# Designing a minibinder against a YdhG-like protein

The starting design is a 73-residue helical minibinder that rests mainly on its third helix, with help from the first and a loop. Its target is a YdhG-like domain-containing protein from Bacteroidota. All structures and binding effects here are computed, not measured.

Target: MNNQVTEYIENAPIEQKEMMKIIRELIHQNVPNLIEEFKWNRPVFKTTKDFAYFQVNKNYLTLGFSMDIDKIIDPKNKLEGTGKTMRHIKLKHTTEIDRTELKTWFLAITNN

Starting binder: NIDDSPYGPRVRILLAALEELKQNPGLRPRAEALQARLRAFAQRQAGKEATDESDDEFNDLFDAFLEIAQDAQ

Modelled complex:
């Protein structure tokens, strides 16, 4: 656990804090050899390269995906972004976290 | 002024990172274009509170930055 990532999460507004705690745990449970970094003023998660990040916004949390995003199957069209290699989703409440979906996405983009 | 927006510190970090990436000639035009976009964004947001729309725009700018940074690998 990276102390700067923990501090970022603990200082966030209550709803985003709880969402980040849930997703951070989900990443650790499903991505072996994960490294947490704090860079560009936000948490970044990596294996061989960066695969996800958090960004606290005024009213929502952004969860970004930055590796092998073409492997994500997104039938509900939650992914946003116009680049070739990056996508993100917006989360306003903990009830929007679909743990099975995110587990599947993290496994797919990290080749597990 | 970049400092007059709620995005100031985050924009400054990305501008500095892009300045380093400009040392790669293959990335320089993309890095310069994104720096211009970031400066224009921060100027438009000067004196304003963040909204869902401005947060959406900044998140797209960050994704563009990360694409350049990964191509530097």
């Amino acid at each position: 656990m990276n102390n700067q990532v923990t501090e970022y999460i603990e200082n966030a507004p209550i709803e985003q804090k709880e969402m980040m705690k849930i997703i951070r745990e989900l990443i650790h449970q499903n991505v072996p050899n994960l490294i947490e970094e704090f860079k560009w003023n936000r948490p970044v998660f990596k294996t061989t390269k960066d695969f996800a990040y958090f960004q606290v916004n005024k009213n929502y949390l952004t969860l970004g995906f930055s590796m092998d995003i073409d492997k994500i199957i997104d039938p509900k069209n939650k992914l946003e972004g116009t680049g070739k290699t990056m996508r993100h989703i917006k989360l306003k409440h903990t009830t929007e976290i679909d743990r099975t979906e995110l587990k599947t996405w993290f496994l797919a983009i990290t080749n597990n | 002024n970049i400092d007059d927006s709620p995005y100031g510190p985050r924009v400054r970090i990305l501008l500095a990172a892009l300045e380093e990436l400009k040392q790669n000639p293959g990335l320089r035009p993309r890095a310069e274009a994104l720096q211009a976009r970031l400066r224009a964004f921060a100027q438009r947001q000067a004196g304003k509170e963040a909204t869902d729309e401005s947060d959406d725009e900044f998140n797209d700018l960050f994704d563009a930055f990360l694409e350049i940074a990964q191509d530097a690998q």

One end of helix 3 sets acidic side chains against the target's N57–Y60 loop, K90 and K92. Farther along, hydrophobic side chains meet the target's W40, Y53 and M86. Each round makes one change to the template, the best design so far.

## Round 1: D55H

Problem: Binder D55 rests against target N57 and Y60 and hydrogen-bonds to the K58 backbone. If only predicted gains are worth pursuing, does D55H qualify?

Solution: It doesn't; predicted binding drops sharply. Histidine keeps the packing but loses the hydrogen bond, and binder E49 and A50 release target K58. Aspartate probably anchors this loop.

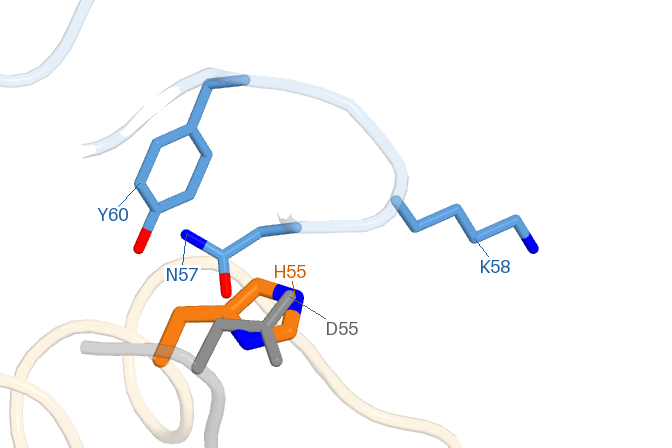
D55H near target N57, K58 and Y60, with the old side chain gray, the new one orange and target residues blue. These views use one predicted model apiece and draw its polar contacts as dashes; the description keeps to bonds found in a majority of the models.

## Round 2: E67S

Problem: Binder E67 touches target G83 and M86 and hydrogen-bonds to K84 and T85. Can E67S out-bind the template in the prediction?

Solution: No, it ties. Serine keeps only the M86 contact, suggesting that those hydrogen bonds add little.

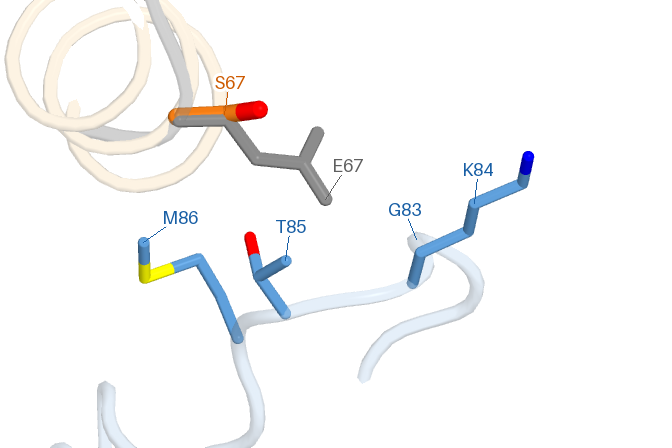
E67S beside target G83 through M86.

## Round 3: F62Y

Problem: Binder F62 nestles against target W40, R42 and Y53. Does F62Y make a better predicted binder?

Solution: No, a much worse one. Tyrosine gains a hydrogen bond to R42 but loses Y53. Its hydroxyl may displace the ring from a snug position.

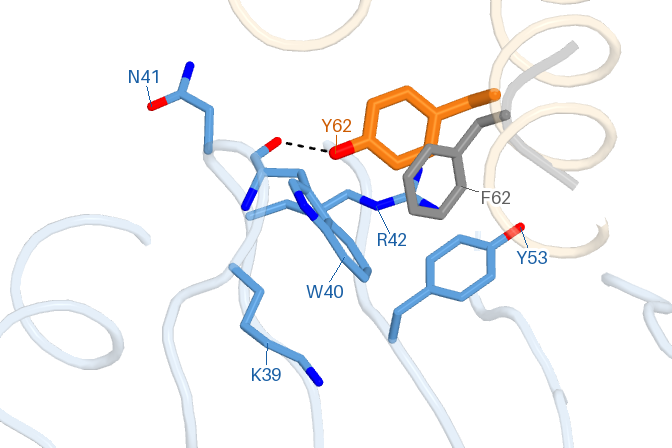
F62Y among target W40, R42 and Y53.

## Round 4: N59L

Problem: Binder N59 hydrogen-bonds to target N57, Y60 and T62. Is N59L expected to weaken binding?

Solution: Yes, greatly. Leucine touches T62 and H88 but forms no hydrogen bonds, and binder F62 loses target Y53. Its shape may disturb neighboring packing.

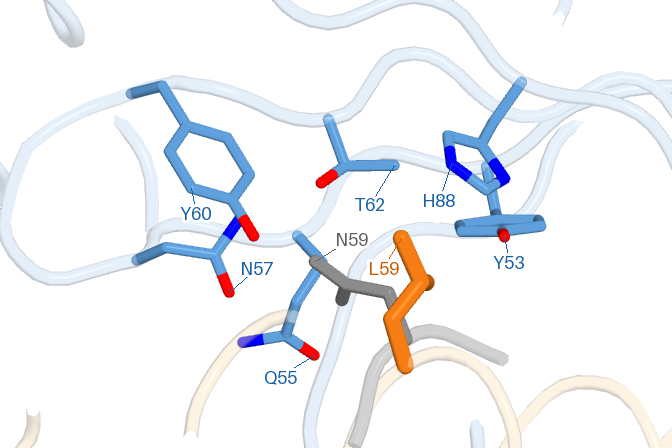
N59L near target N57, Y60, T62 and H88.

## Round 5: D56I

Problem: Binder D56 hydrogen-bonds to target Y60 and forms a salt bridge with K90. Does D56I qualify as a predicted gain?

Solution: It doesn't; modelled binding falls. Isoleucine touches K90 but cannot pair with its charge, and only the backbone bond to Y60 survives. Binder D52 also loses its bridge to target K92, so this patch probably needs acidic partners.

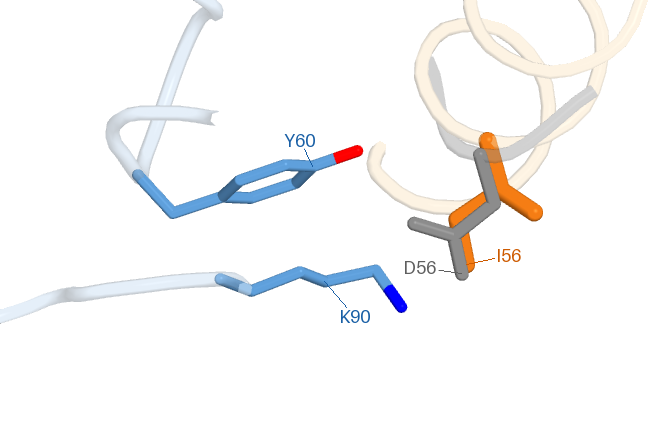
D56I beside target Y60 and K90.

## Round 6: D55E

Problem: Binder D55 contacts target N57, Y60 and the K58 backbone. Can the longer acid of D55E beat the template's predicted binding?

Solution: No, it falls far short. Glutamate hydrogen-bonds to N57 instead of K58, and salt bridges to target K58 and K92 disappear. Charge alone seems insufficient without aspartate's short reach.

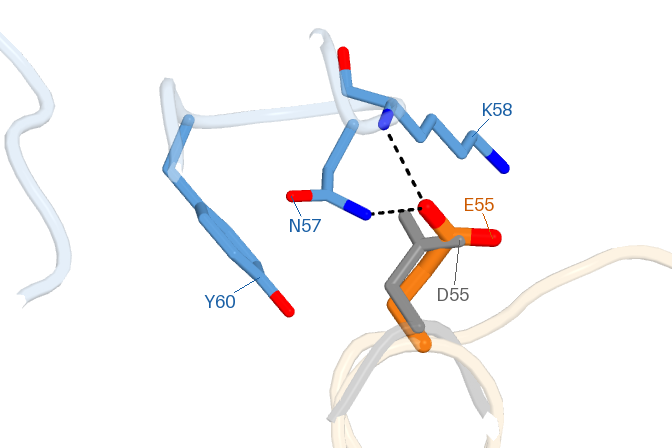
D55E beside target N57, K58 and Y60.

## Round 7: N59Q

Problem: Binder N59 bonds to target N57, Y60 and T62. Does N59Q improve the binder in the model?

Solution: No, it makes it worse. Glutamine trades those bonds for one to Y53 and touches Q55, T62 and H88. The longer chain may fit awkwardly.

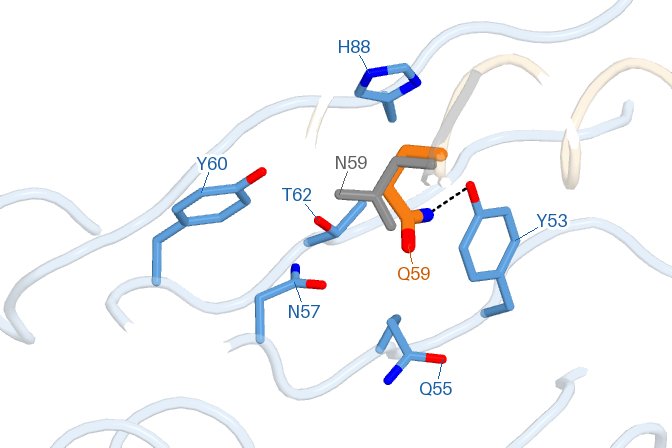
N59Q near target Y53, Q55, T62 and H88.

## Round 8: E67D

Problem: Binder E67 lies along the target's G83–M86 loop. Does E67D give a weaker predicted binder?

Solution: Yes, a weaker one. Aspartate keeps the hydrogen bonds but loses M86. Since serine did the reverse and tied, touching M86 may matter more.

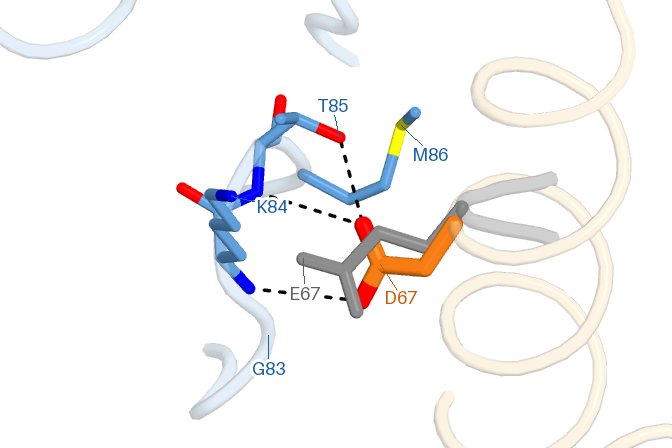
E67D beside target G83 through M86.

## Round 9: F62Q

Problem: Binder F62 sets its ring against target W40, R42 and Y53. On a budget reserved for predicted improvements, does F62Q qualify?

Solution: It doesn't; expected binding declines. Glutamine hydrogen-bonds to Q55 but gives up all that packing. As with tyrosine, a new polar bond apparently cannot replace phenylalanine's fit.

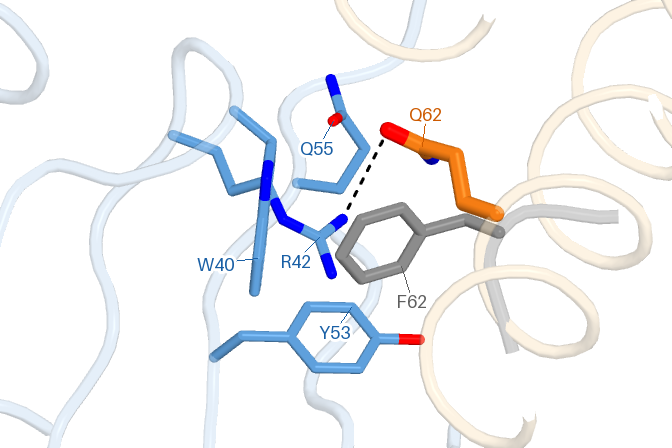
F62Q among target W40, R42, Y53 and Q55.

## Round 10: N59I

Problem: Binder N59 makes polar contacts with target N57, Y60 and T62. Is N59I predicted to out-bind the template?

Solution: Yes, and it becomes the template. Isoleucine sheds the hydrogen bonds and lies against Q55, T62 and H88. Glutamine touched these too, so contacts alone don't explain the gain. Branching at the beta carbon, next to the backbone, may fit better than leucine's more distant fork.

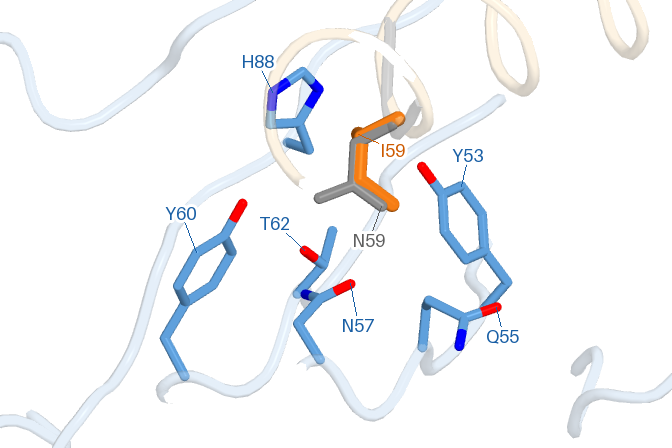
N59I near target Q55, T62 and H88.

## Round 11: I59H

Problem: Binder I59 sits against target Q55, T62 and H88. Does I59H make a better binder by prediction?

Solution: No, a far worse one. Histidine hydrogen-bonds to Y60 and T62 but loses Q55, while binder A50 and D52 lose bonds to the target's loop. The ring is probably too bulky.

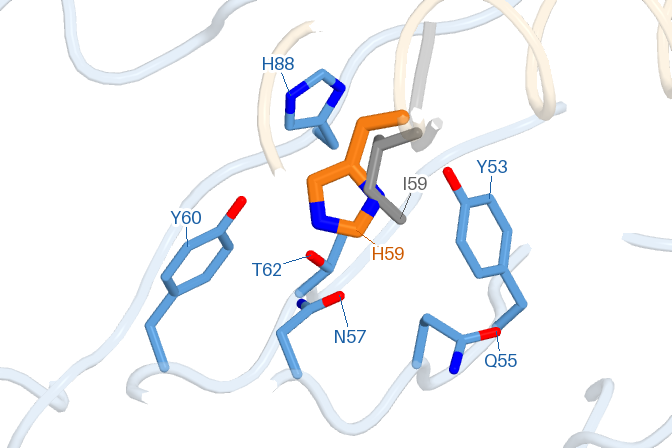
I59H near target Q55, Y60, T62 and H88.

## Round 12: A17R

Problem: Binder A17, in helix 1, only grazes target W40. Does A17R weaken computed binding?

Solution: Yes, it does. Arginine also just brushes W40, and the contacts offer no clear explanation.

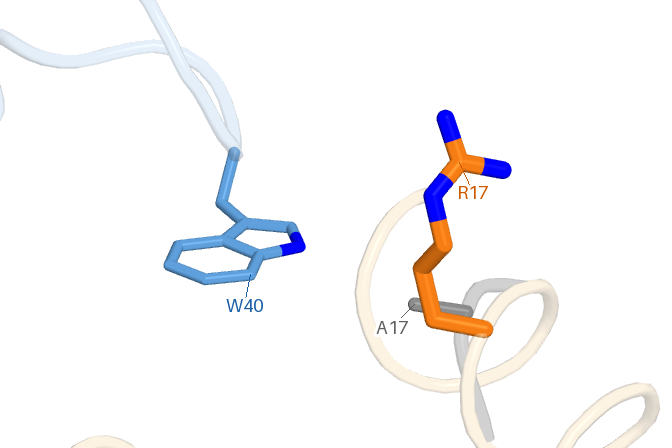
A17R near target W40.

## Round 13: P29A

Problem: Binder P29, in helix 2, has no lasting contact with the target. Does P29A count as a predicted improvement?

Solution: It doesn't; predicted binding is flat. Alanine also stays clear of the target, which likely explains the tie.

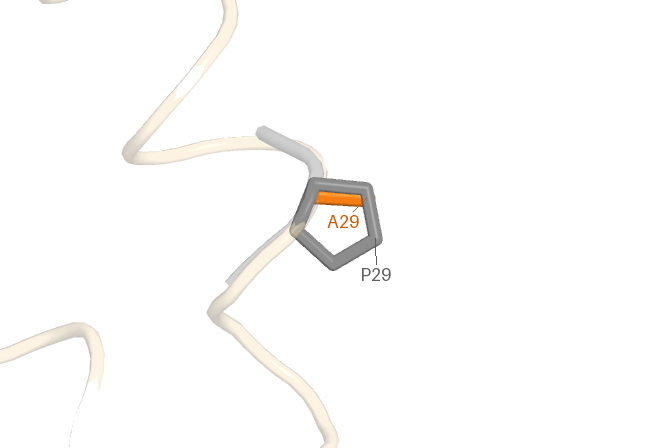
P29A, with no target residue close enough to draw.

## Round 14: Q23R

Problem: Binder Q23, in helix 1, lies off the interface. Can Q23R surpass the template's modelled binding?

Solution: No, the two are about level. Arginine finds no stable partner either, so its charge presumably contributes little.

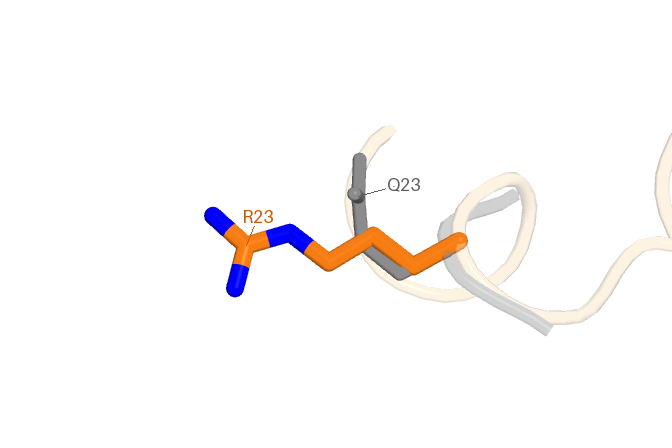
Q23R, with no target residue near enough to show.

## Round 15: I13E

Problem: Binder I13, in helix 1, leans on target W40 and N41. Does I13E yield a better predicted binder?

Solution: No, a worse one. Glutamate still touches W40 and hydrogen-bonds to both residues' backbones. Placing a charge against tryptophan may cost more than these bonds return.

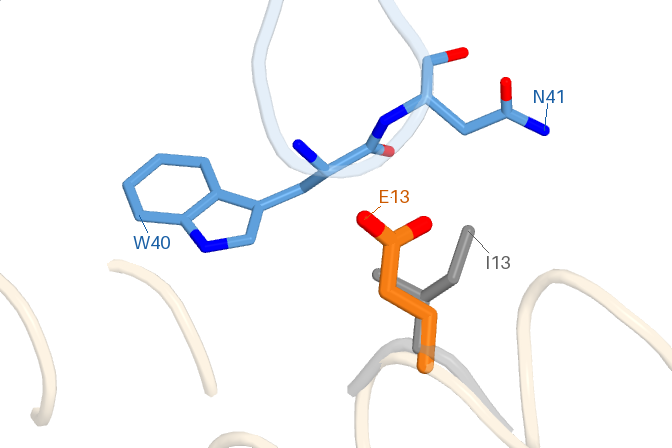
I13E beside target W40 and N41.

## Round 16: I59T

Problem: Binder I59 contacts target Q55, T62 and H88. Is I59T a weaker binder in the model?

Solution: Not weaker, just about equivalent, so isoleucine stays. Threonine retains only H88, but it too is beta-branched, supporting the idea that shape matters more here than hydrophobicity.

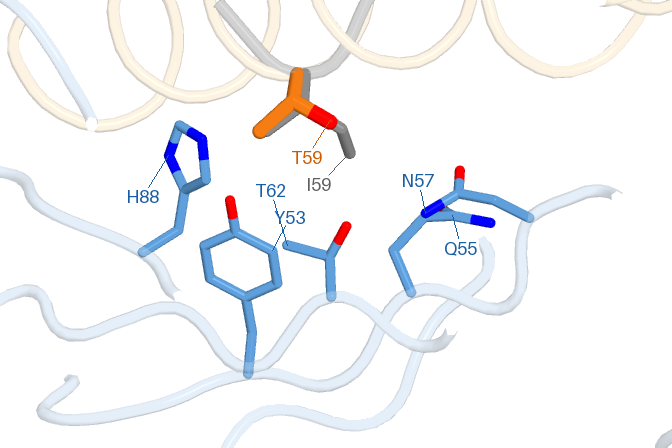
I59T near target Q55, T62 and H88.

## Round 17: R10T

Problem: Binder R10, in helix 1, skims target R42, Q55, V56 and N57. Does R10T earn a place as a predicted gain?

Solution: It doesn't; expected binding holds steady. Threonine hydrogen-bonds to N41, while binder I13 loses N41 and binder D52 loses target Y60 and K92. The gains and losses may cancel.

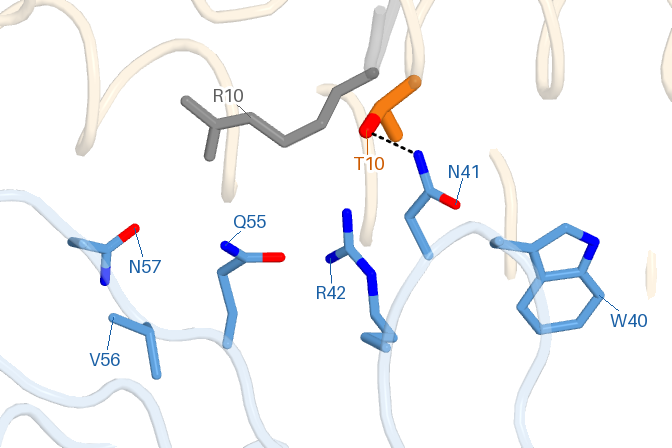
R10T near target N41, R42, Q55 and N57.

## Round 18: L66M

Problem: Binder L66, in helix 3, touches target W40, Y53 and M86. Can L66M out-bind the template in the calculation?

Solution: Yes, it can, and it becomes the template. Methionine keeps W40 and M86 but leaves Y53. Binder E67 gains a hydrogen bond to the target's M86 backbone, and binder Q70 swaps M86 packing for a bond to T85. The flexible chain may let this end of the helix settle better.

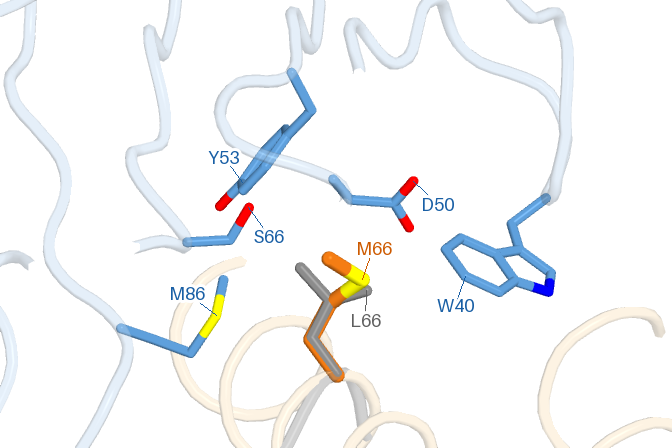
L66M among target W40, Y53 and M86.

## Round 19: Q70L

Problem: Binder Q70 hydrogen-bonds to target T85 and the S66 backbone. Does Q70L improve predicted binding?

Solution: No, it's little different. Leucine rests on target D50, and binder Q73 gains hydrogen bonds to that residue, perhaps offsetting those lost.

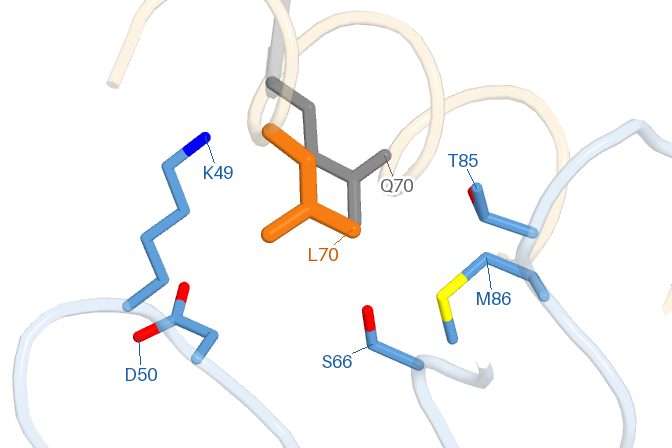
Q70L near target D50, S66 and T85.

## The best design

The best design carries N59I+L66M. It is predicted to bind far better than the start, and its interface is modelled with confidence.

Final binder: NIDDSPYGPRVRILLAALEELKQNPGLRPRAEALQARLRAFAQRQAGKEATDESDDEFIDLFDAFMEIAQDAQ

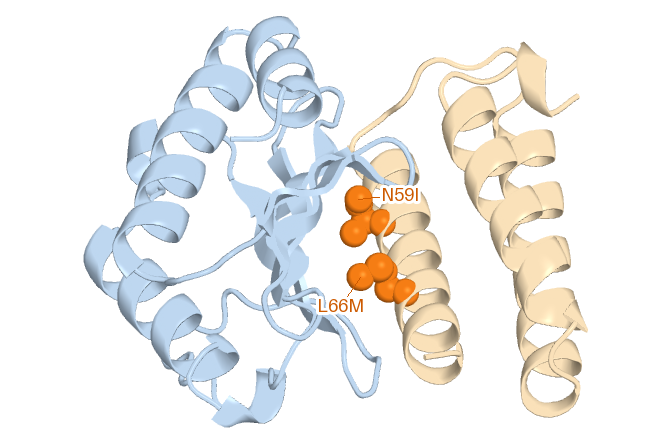
The final complex, with the target pale blue, the binder pale orange and the changed side chains as orange spheres.

## What this target wants

The predictions favor a hydrophobic cluster around target W40, with isoleucine at binder position 13, phenylalanine at 62 and methionine at 66. Binder position 59, facing target Q55, T62 and H88, does best with a beta-branched residue, either isoleucine or threonine.

They also favor aspartate at binder positions 55 and 56, holding the target's K58 backbone, Y60 and K90. Binder position 67 appears to need contact with target M86, while 10, 23, 29 and 70 tolerate the substitutions tried.

The predictions argue against longer side chains at binder position 55, losing the acid at 56, polar groups at 13 or 62, arginine at 17, aspartate at 67, and leucine, glutamine or histidine at 59. Across this surface, fit appears to count for more than added hydrogen bonds.